# Shaping a nanobody against a TusA family sulfurtransferase

The target is a sulfurtransferase TusA family protein from Ursidibacter, and the binder is a nanobody. None of these binders has been made or tested, so every structure and binding effect is a prediction.

Target sequence: MDYQLDLTAYSCPLPLLITKRAIQQLNKGDCLLLKVSPYIIFSDFELLCQQQGDLSITQKANNKYEWLINKN

Starting nanobody: QVQLQESGGGSVQAGGSLTLSCAASGYISDADIMGWFRQAPGKENEGVAAILFEIDLTTYADSVKGRFTISRDNAKDTVYLRMNSLKPEDTAIYYCASVKLDSRTLRFEFYWGQGTQVTVSS

Folding the sequences together gives this model.
Amino acid sequence: MDYQLDLTAYSCPLPLLITKRAIQQLNKGDCLLLKVSPYIIFSDFELLCQQQGDLSITQKANNKYEWLINKN
Amino acid sequence: QVQLQESGGGSVQAGGSLTLSCAASGYISDADIMGWFRQAPGKENEGVAAILFEIDLTTYADSVKGRFTISRDNAKDTVYLRMNSLKPEDTAIYYCASVKLDSRTLRFEFYWGQGTQVTVSS
Repeated sequence: MDYQLDLTAYSCPLPLLITKRAIQQLNKGDCLLLKVSPYIIFSDFELLCQQQGDLSITQKANNKYEWLINKN
Repeated sequence: QVQLQESGGGSVQAGGSLTLSCAASGYISDADIMGWFRQAPGKENEGVAAILFEIDLTTYADSVKGRFTISRDNAKDTVYLRMNSLKPEDTAIYYCASVKLDSRTLRFEFYWGQGTQVTVSS
């Protein structure tokens, strides 16, 4: 399943918690596209994915405000 | 339908403390996240603190870290915001919000309270 989550709709500190809740629902093979605001820090989301396990996160090469999470 | 009622607002001098309460009609366990937001005159709505209910994970805006504490009481369907070391900059209408995930679509639904005024004088 391919999902999209627009985090620009939410003020700090919600984006991290919303993402934490959303990634708990991902199944193997799912992809979640995050749209992020400039104030959101990628390394915080990297840590989040590491703590959850079986997740990878990347920034798109041609759009630094779109981040892809894949459930492995 | 979740209905939210804030209380505990008021006026206090700088350095003082207040505790806000947010009572939810229905079980708090139906919410995924609850949080506190504020809006000062002429400024945008900003998040203050939030708690993810599954694991009681709390997060705070940088401007309030170390001064504010969010907590919950499932037995009373109530979430609290303890505010210490208050500053004039904390003056705002404070809103409680409840957030529920639709797990099929990964959309988040927000339910807002009416707001409670906090005024901090120097």

Residues are numbered sequentially along each chain, without an antibody numbering scheme.

The starting design sits along a target helix and the loop before it. In binder CDR1, D32 forms a salt bridge with target R21, and I33 rests on target L17 and I18. In CDR2, L52 lies across target L17, K20 and R21, while E54 hydrogen-bonds to target Q24 and T59 to the backbone of target P13.

In CDR3, L101, S103 and L106 gather around target Q25, F108 nestles among target L5, I18, R21 and A22, and F110 covers target Y10 and L14. From the framework, F37 meets target L14, and the G47 backbone hydrogen-bonds to target S11.

Each variant carries binder substitutions and is compared with the baseline, the best design up to that point.

## 1. A50Y and L52D

With A50Y and L52D, the modelled interaction gets weaker. Binder A50 only grazes target P13, L14 and L17, while L52 covers L17, K20 and R21. The variant cannot be placed reliably, so its contacts are unknown. Tyrosine may crowd the interface, or aspartate may suit the nonpolar surface poorly.

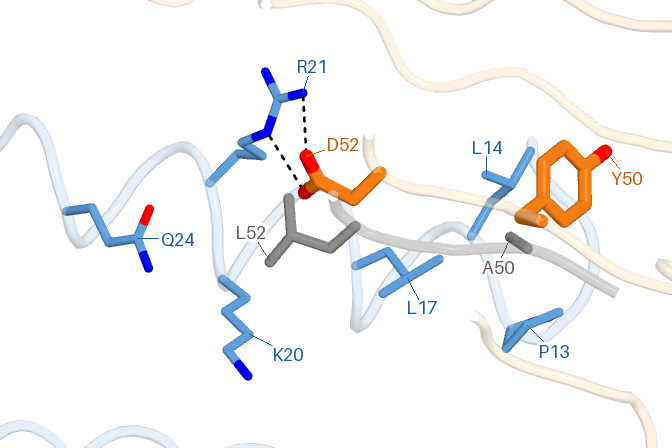
L52D and A50Y, with old side chains gray, new ones orange and target residues, including P13, L17, K20 and R21, blue. Throughout, dashed lines are the polar contacts of just the one model drawn; only those that persist from model to model count as bonds in the text.

## 2. I33Y and T105S

The variant carrying I33Y and T105S is predicted to bind much more weakly, and its position is uncertain. In the baseline, I33 sits against target L17 and I18, whereas T105 just brushes target Y3. A bulky ring at 33 is the likelier problem, though the effects are not separated.

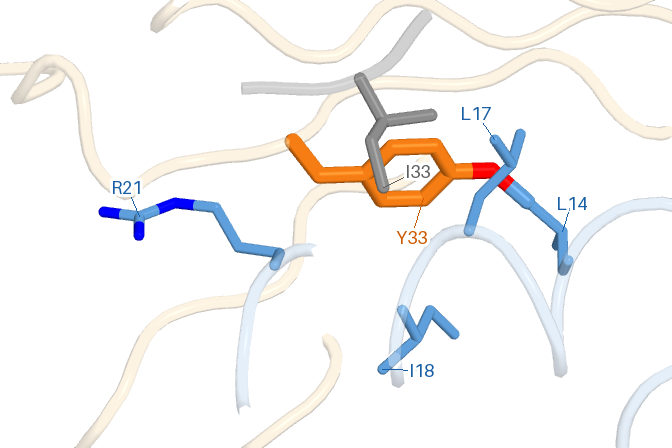
I33Y beside target L14, L17, I18 and R21.

## 3. E54D and L106M

Together, E54D and L106M improve predicted binding, and both enter the baseline. The shorter aspartate keeps the hydrogen bond to target Q24. Methionine retains leucine's contacts with target Y3 and Q25 and also reaches A22. Its flexible chain may fit this patch better, but either substitution could supply the gain.

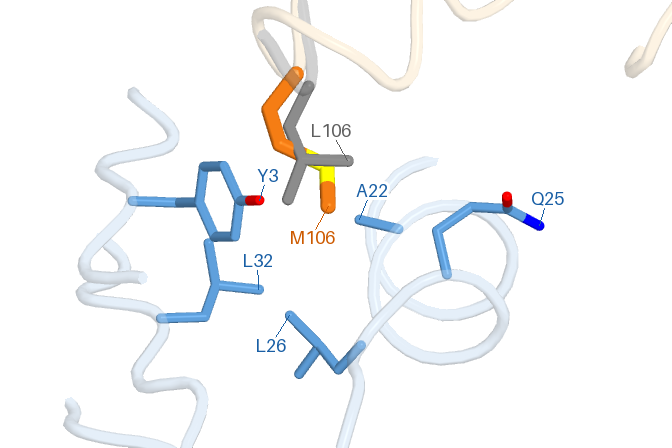
L106M among target Y3, A22, Q25 and L26.

## 4. D32E, L52F, T59V and S103Y

Combining D32E, L52F, T59V and S103Y is expected to hurt, and the nanobody adopts a different pose. Binder E32 keeps the salt bridge to target R21, and Y103 leaves target Q25 to hydrogen-bond with R21. F52 exchanges target R21 for L16. V59 touches target C12, P13 and L16 but lacks the hydroxyl that bonded to the P13 backbone. The new contacts apparently fail to repay what is lost.

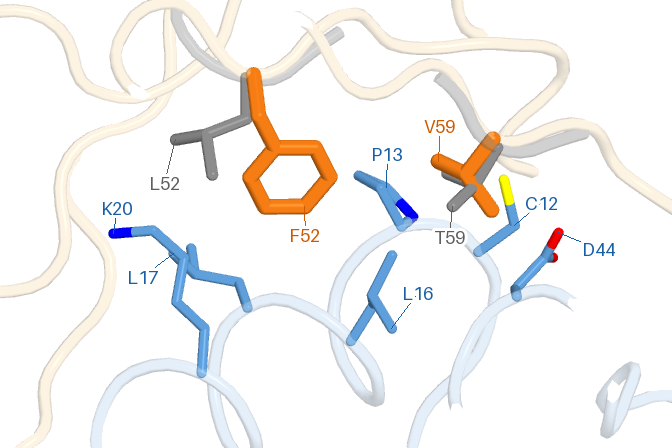
L52F and T59V near target C12, P13, L16, L17 and K20, with the baseline laid onto the variant's pose.

## 5. F53L

F53L makes the modelled interaction stronger and joins the baseline. Neither residue has a lasting contact with the target, so contacts do not explain the gain. An indirect effect on neighbouring binder L52 and D54 is possible.

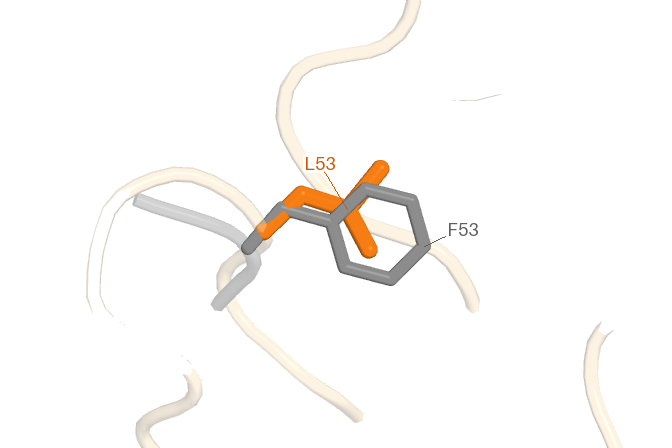
F53L, with no target residue close enough to draw.

## 6. E109Y

Predicted binding is essentially unchanged by E109Y, so glutamate stays. Although flanked by binder F108 and F110, position 109 engages the target with neither side chain.

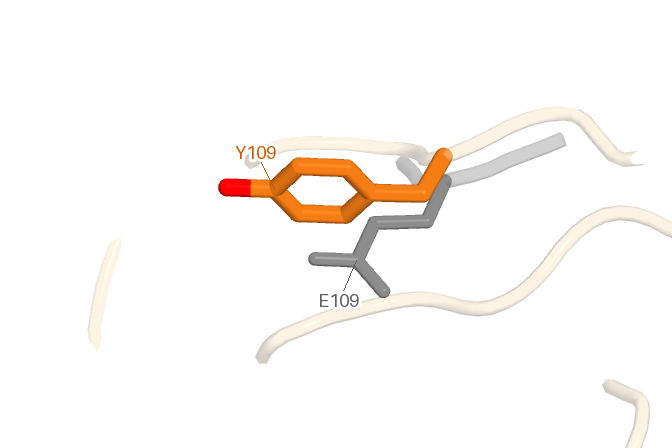
E109Y, with no target residue in range.

## 7. D32F and L52F

D32F with L52F leaves the nanobody far less likely to bind, by the model. No dependable pose emerges. Phenylalanine at 32 cannot form the salt bridge to target R21, and a ring at 52 may fit poorly where leucine spans target L17, K20 and R21. Either could be costly.

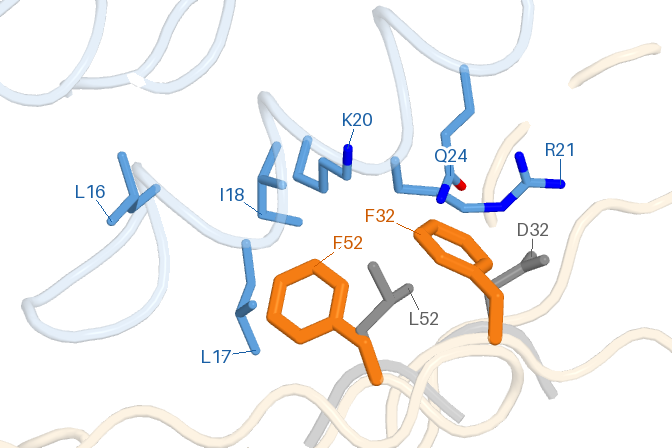
L52F and D32F laid onto the baseline pose, near target L17, I18, K20 and R21.

## 8. I55W and R104F

The pair I55W and R104F reduces predicted binding. Tryptophan presses against target K20 and Q24, which isoleucine only skims, and binder L57 also reaches K20. However, binder D54 loses its hydrogen bond to Q24, and position 104 loses its faint contact with target Y3. The large indole may disturb CDR2, though R104F could contribute.

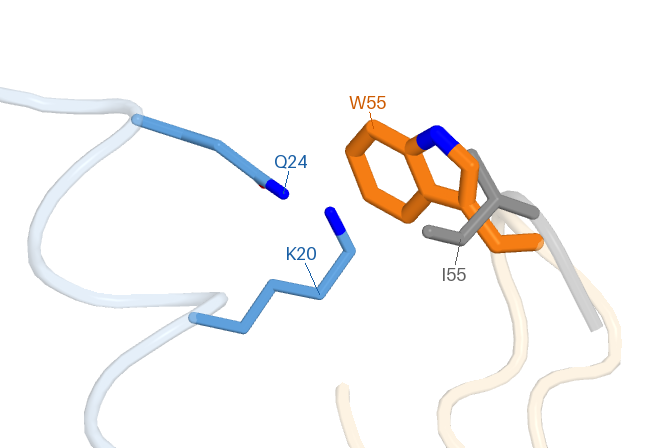
I55W next to target K20 and Q24.

## 9. L52W and D54N

With L52W and D54N, the modelled interaction gets much weaker. Tryptophan keeps target L17 and K20 but loses R21, and asparagine does not hold target Q24. Binder T59 also loses its bond to the target P13 backbone, and L101 leaves target Q25. Such scattered losses suggest that an oversized residue at 52 unsettles the wider interface.

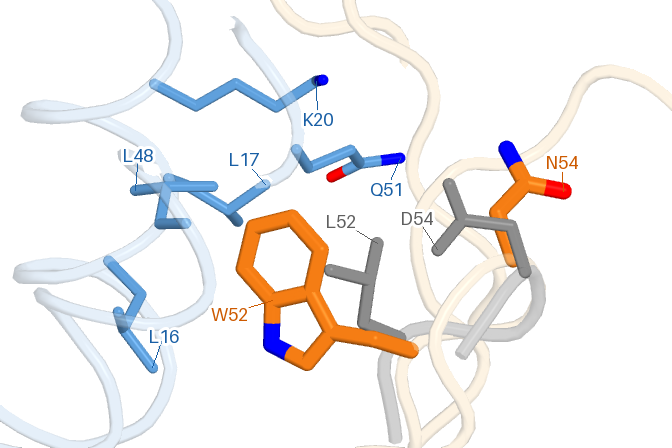
L52W and D54N near target L16, L17 and K20, with the baseline laid onto the variant's pose.

## 10. D54I and F108R

D54I plus F108R is expected to hurt greatly, and the variant has no reliable placement. Isoleucine cannot reproduce the side-chain hydrogen bond to target Q24. Arginine puts a positive charge where phenylalanine sits among target L5, I18, R21 and A22, a plausible mismatch for a mostly nonpolar site.

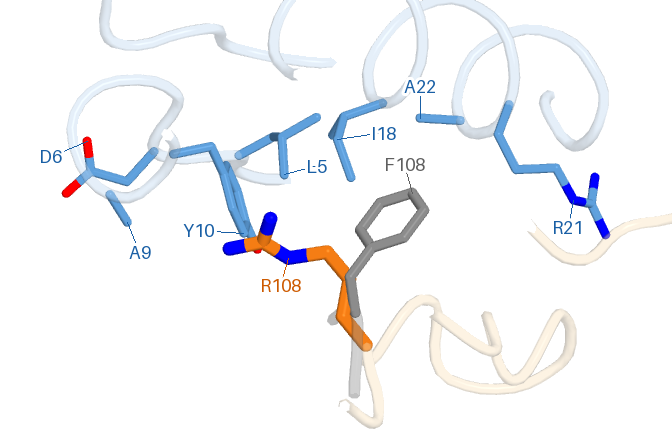
F108R laid onto the baseline pose, among target L5, Y10, I18, R21 and A22.

## 11. I55V

I55V leaves predicted binding about the same and is not kept. The shorter valine gives up isoleucine's glancing contacts with target K20 and Q24, which seem to contribute little.

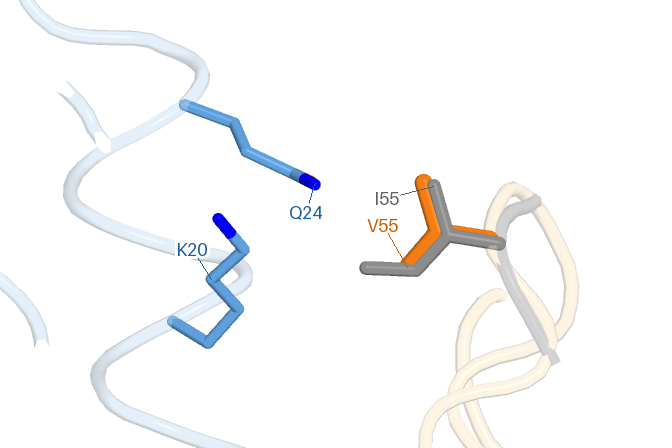
I55V beside target K20 and Q24.

## 12. L57F

The L57F variant is predicted to bind more weakly. Phenylalanine keeps target L17 and adds K20, but binder T59 loses its hydrogen bond to the target P13 backbone. The ring may shift this stretch of the binder, trading a well-aligned bond for extra surface contact.

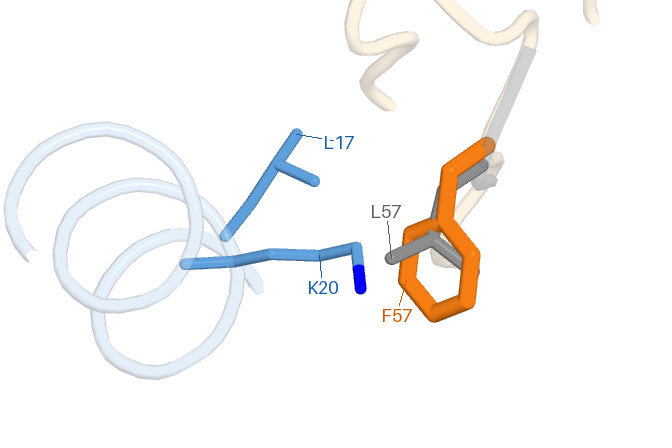
L57F against target L17 and K20.

## 13. M34I

M34I has no clear effect on predicted binding, and methionine remains. Neither side chain engages the target. This position usually faces a nanobody's core, where another hydrophobic residue may serve equally well.

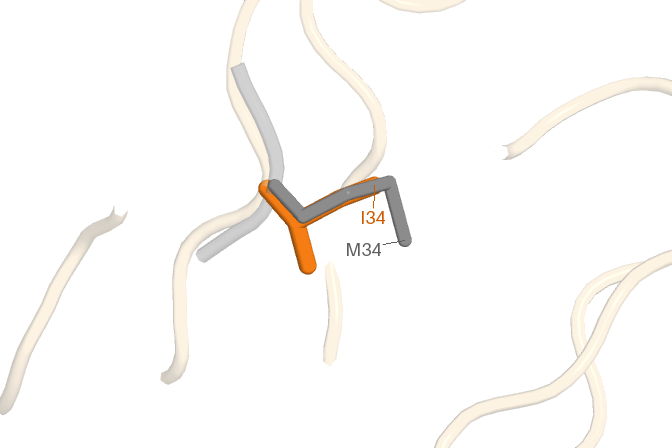
M34I, with no target residue near enough to show.

## 14. L52N

L52N alone sharply reduces predicted binding. Asparagine only skims target L17, K20, R21 and Q24, and binder D54 loses its bond to Q24. Leucine probably works by covering L17 and the hydrocarbon stems of K20 and R21, which a polar amide does poorly. With the earlier aspartate and aromatic variants, this suggests that both size and hydrophobicity matter.

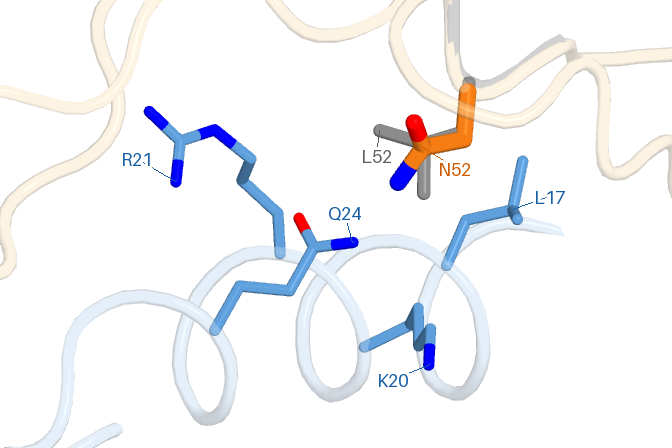
L52N facing target L17, K20, R21 and Q24.

## 15. S103E

With S103E, the modelled interaction is about as strong as before, so serine stays. Glutamate keeps the contact with target Q25, adds a hydrogen bond to it and forms a salt bridge with target R21. The cost of stripping water from these charged and polar groups may cancel the benefit.

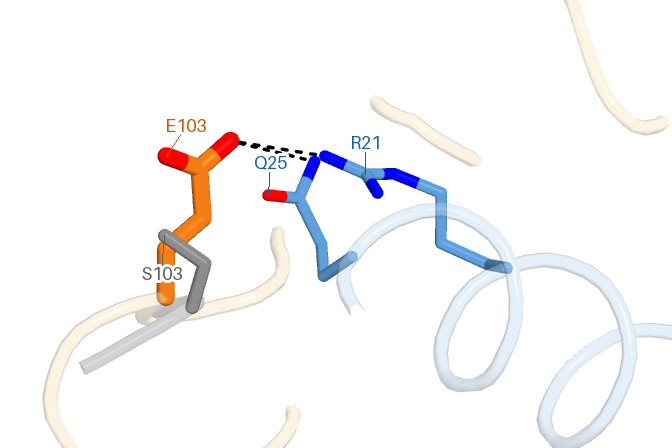
S103E with target R21 and Q25.

## 16. L52F, D54L, T59V and R104M

L52F, D54L, T59V and R104M together make binding much less likely, by the model. The pose changes, with binder F52 and V59 both moving onto target L16, as in variant 4. The hydrogen bonds to target Q24 and P13 disappear, and M104 has no stable target contact. Added hydrophobicity does not seem to replace the original fit.

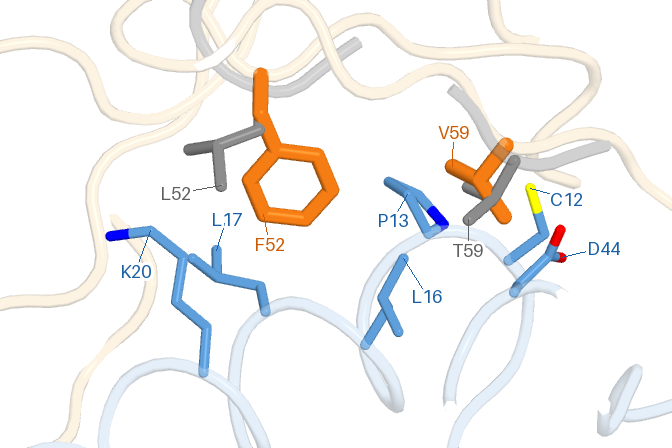
L52F and T59V near target C12, P13, L16, L17 and K20, with the baseline laid onto the variant's pose.

## 17. S29D, A31I, D54S and T58I

Predicted binding hardly changes with S29D, A31I, D54S and T58I, and none is adopted here. Binder positions 29, 31 and 58 stay off the target. Serine only brushes target Q24, and binder L52 loses target L17, while I55 and L57 settle against target K20. The Q24 hydrogen bond therefore appears dispensable in this combination, perhaps because gains offset losses.

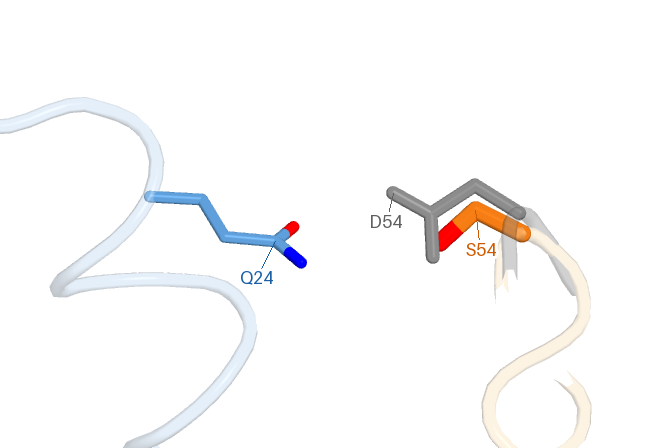
D54S near target Q24.

## 18. D30R, T58I, V99I and K100I

The variant with D30R, T58I, V99I and K100I is predicted to bind more tightly and becomes the baseline. Only position 99 touches the target: valine grazes target I18, whereas the longer isoleucine rests on L14. Binder I55 and L57 also gain target K20, but they do so in variant 17 without a net benefit. Fuller coverage of L14 is a plausible contributor, though no substitution is isolated.

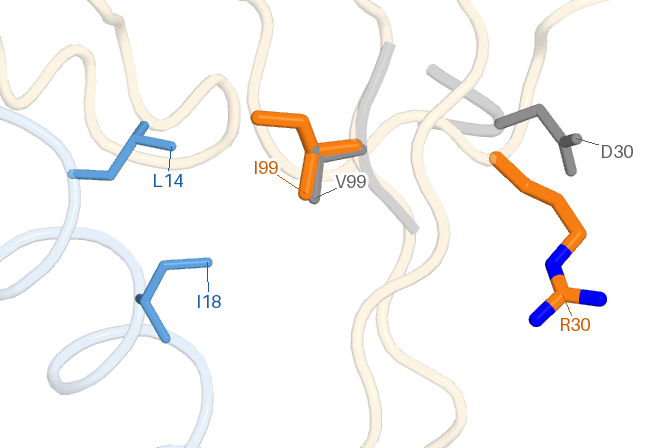
V99I and D30R, with target L14 and I18.

## 19. F108R

F108R by itself weakens the modelled interaction severely. The pose changes, and arginine lies against target Y10 and L14, away from the L5, I18, R21 and A22 site that phenylalanine fills. This supports the inference from variant 10 that the site favors a nonpolar group over a positive charge.

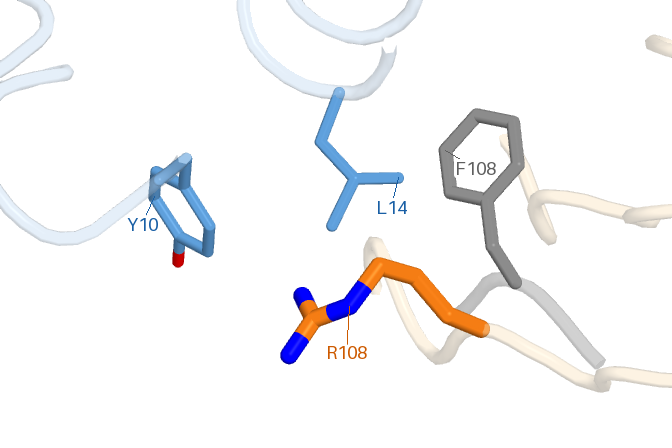
F108R near target Y10 and L14, with the baseline laid onto the variant's pose.

## The resulting design

The best design is variant 18, carrying D30R, F53L, E54D, T58I, V99I, K100I and L106M. It is predicted to bind much more tightly than the start, and its interface is modelled with confidence.

Final nanobody: QVQLQESGGGSVQAGGSLTLSCAASGYISRADIMGWFRQAPGKENEGVAAILLDIDLITYADSVKGRFTISRDNAKDTVYLRMNSLKPEDTAIYYCASIILDSRTMRFEFYWGQGTQVTVSS

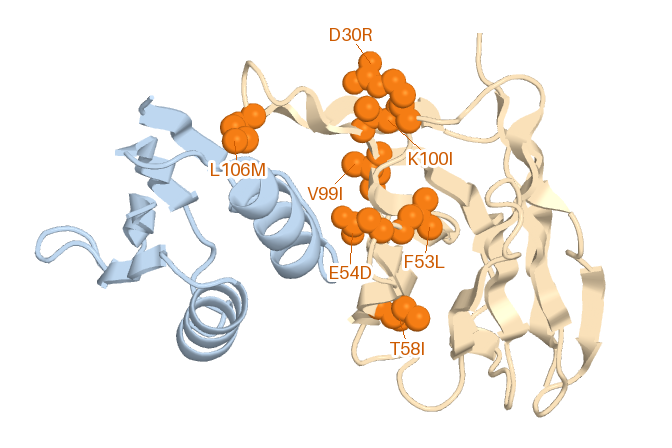
The whole final complex, with the target pale blue, the binder pale orange and side chains that differ from the start as orange spheres.

## What this target wants from a binder

The predictions favor closely fitted nonpolar side chains along the target helix. The clearest cases are binder L52, across target L17, K20 and R21, and F108, among target L5, I18, R21 and A22. Binder I33 and L57 help cover target L17, while F37, I99 and F110 cover target L14. Flexible M106 fits beside target Y3, A22 and Q25, though its benefit is not isolated.

Around this core, the favored designs keep an acid at binder 32 for target R21, threonine at 59 for the target P13 backbone, and the G47 backbone bond to target S11. Aspartate at 54 suits target Q24, although serine is tolerated in one combination.

The predictions argue against a polar residue at binder 52, arginine at 108 and phenylalanine at 57. Variants with aromatic rings at 32, 33, 50, 52 or 55 also fare worse, always alongside other substitutions. Extra contacts do not guarantee stronger predicted binding, and the favored changes are modest ones at the interface or lie just outside it, as with leucine at 53.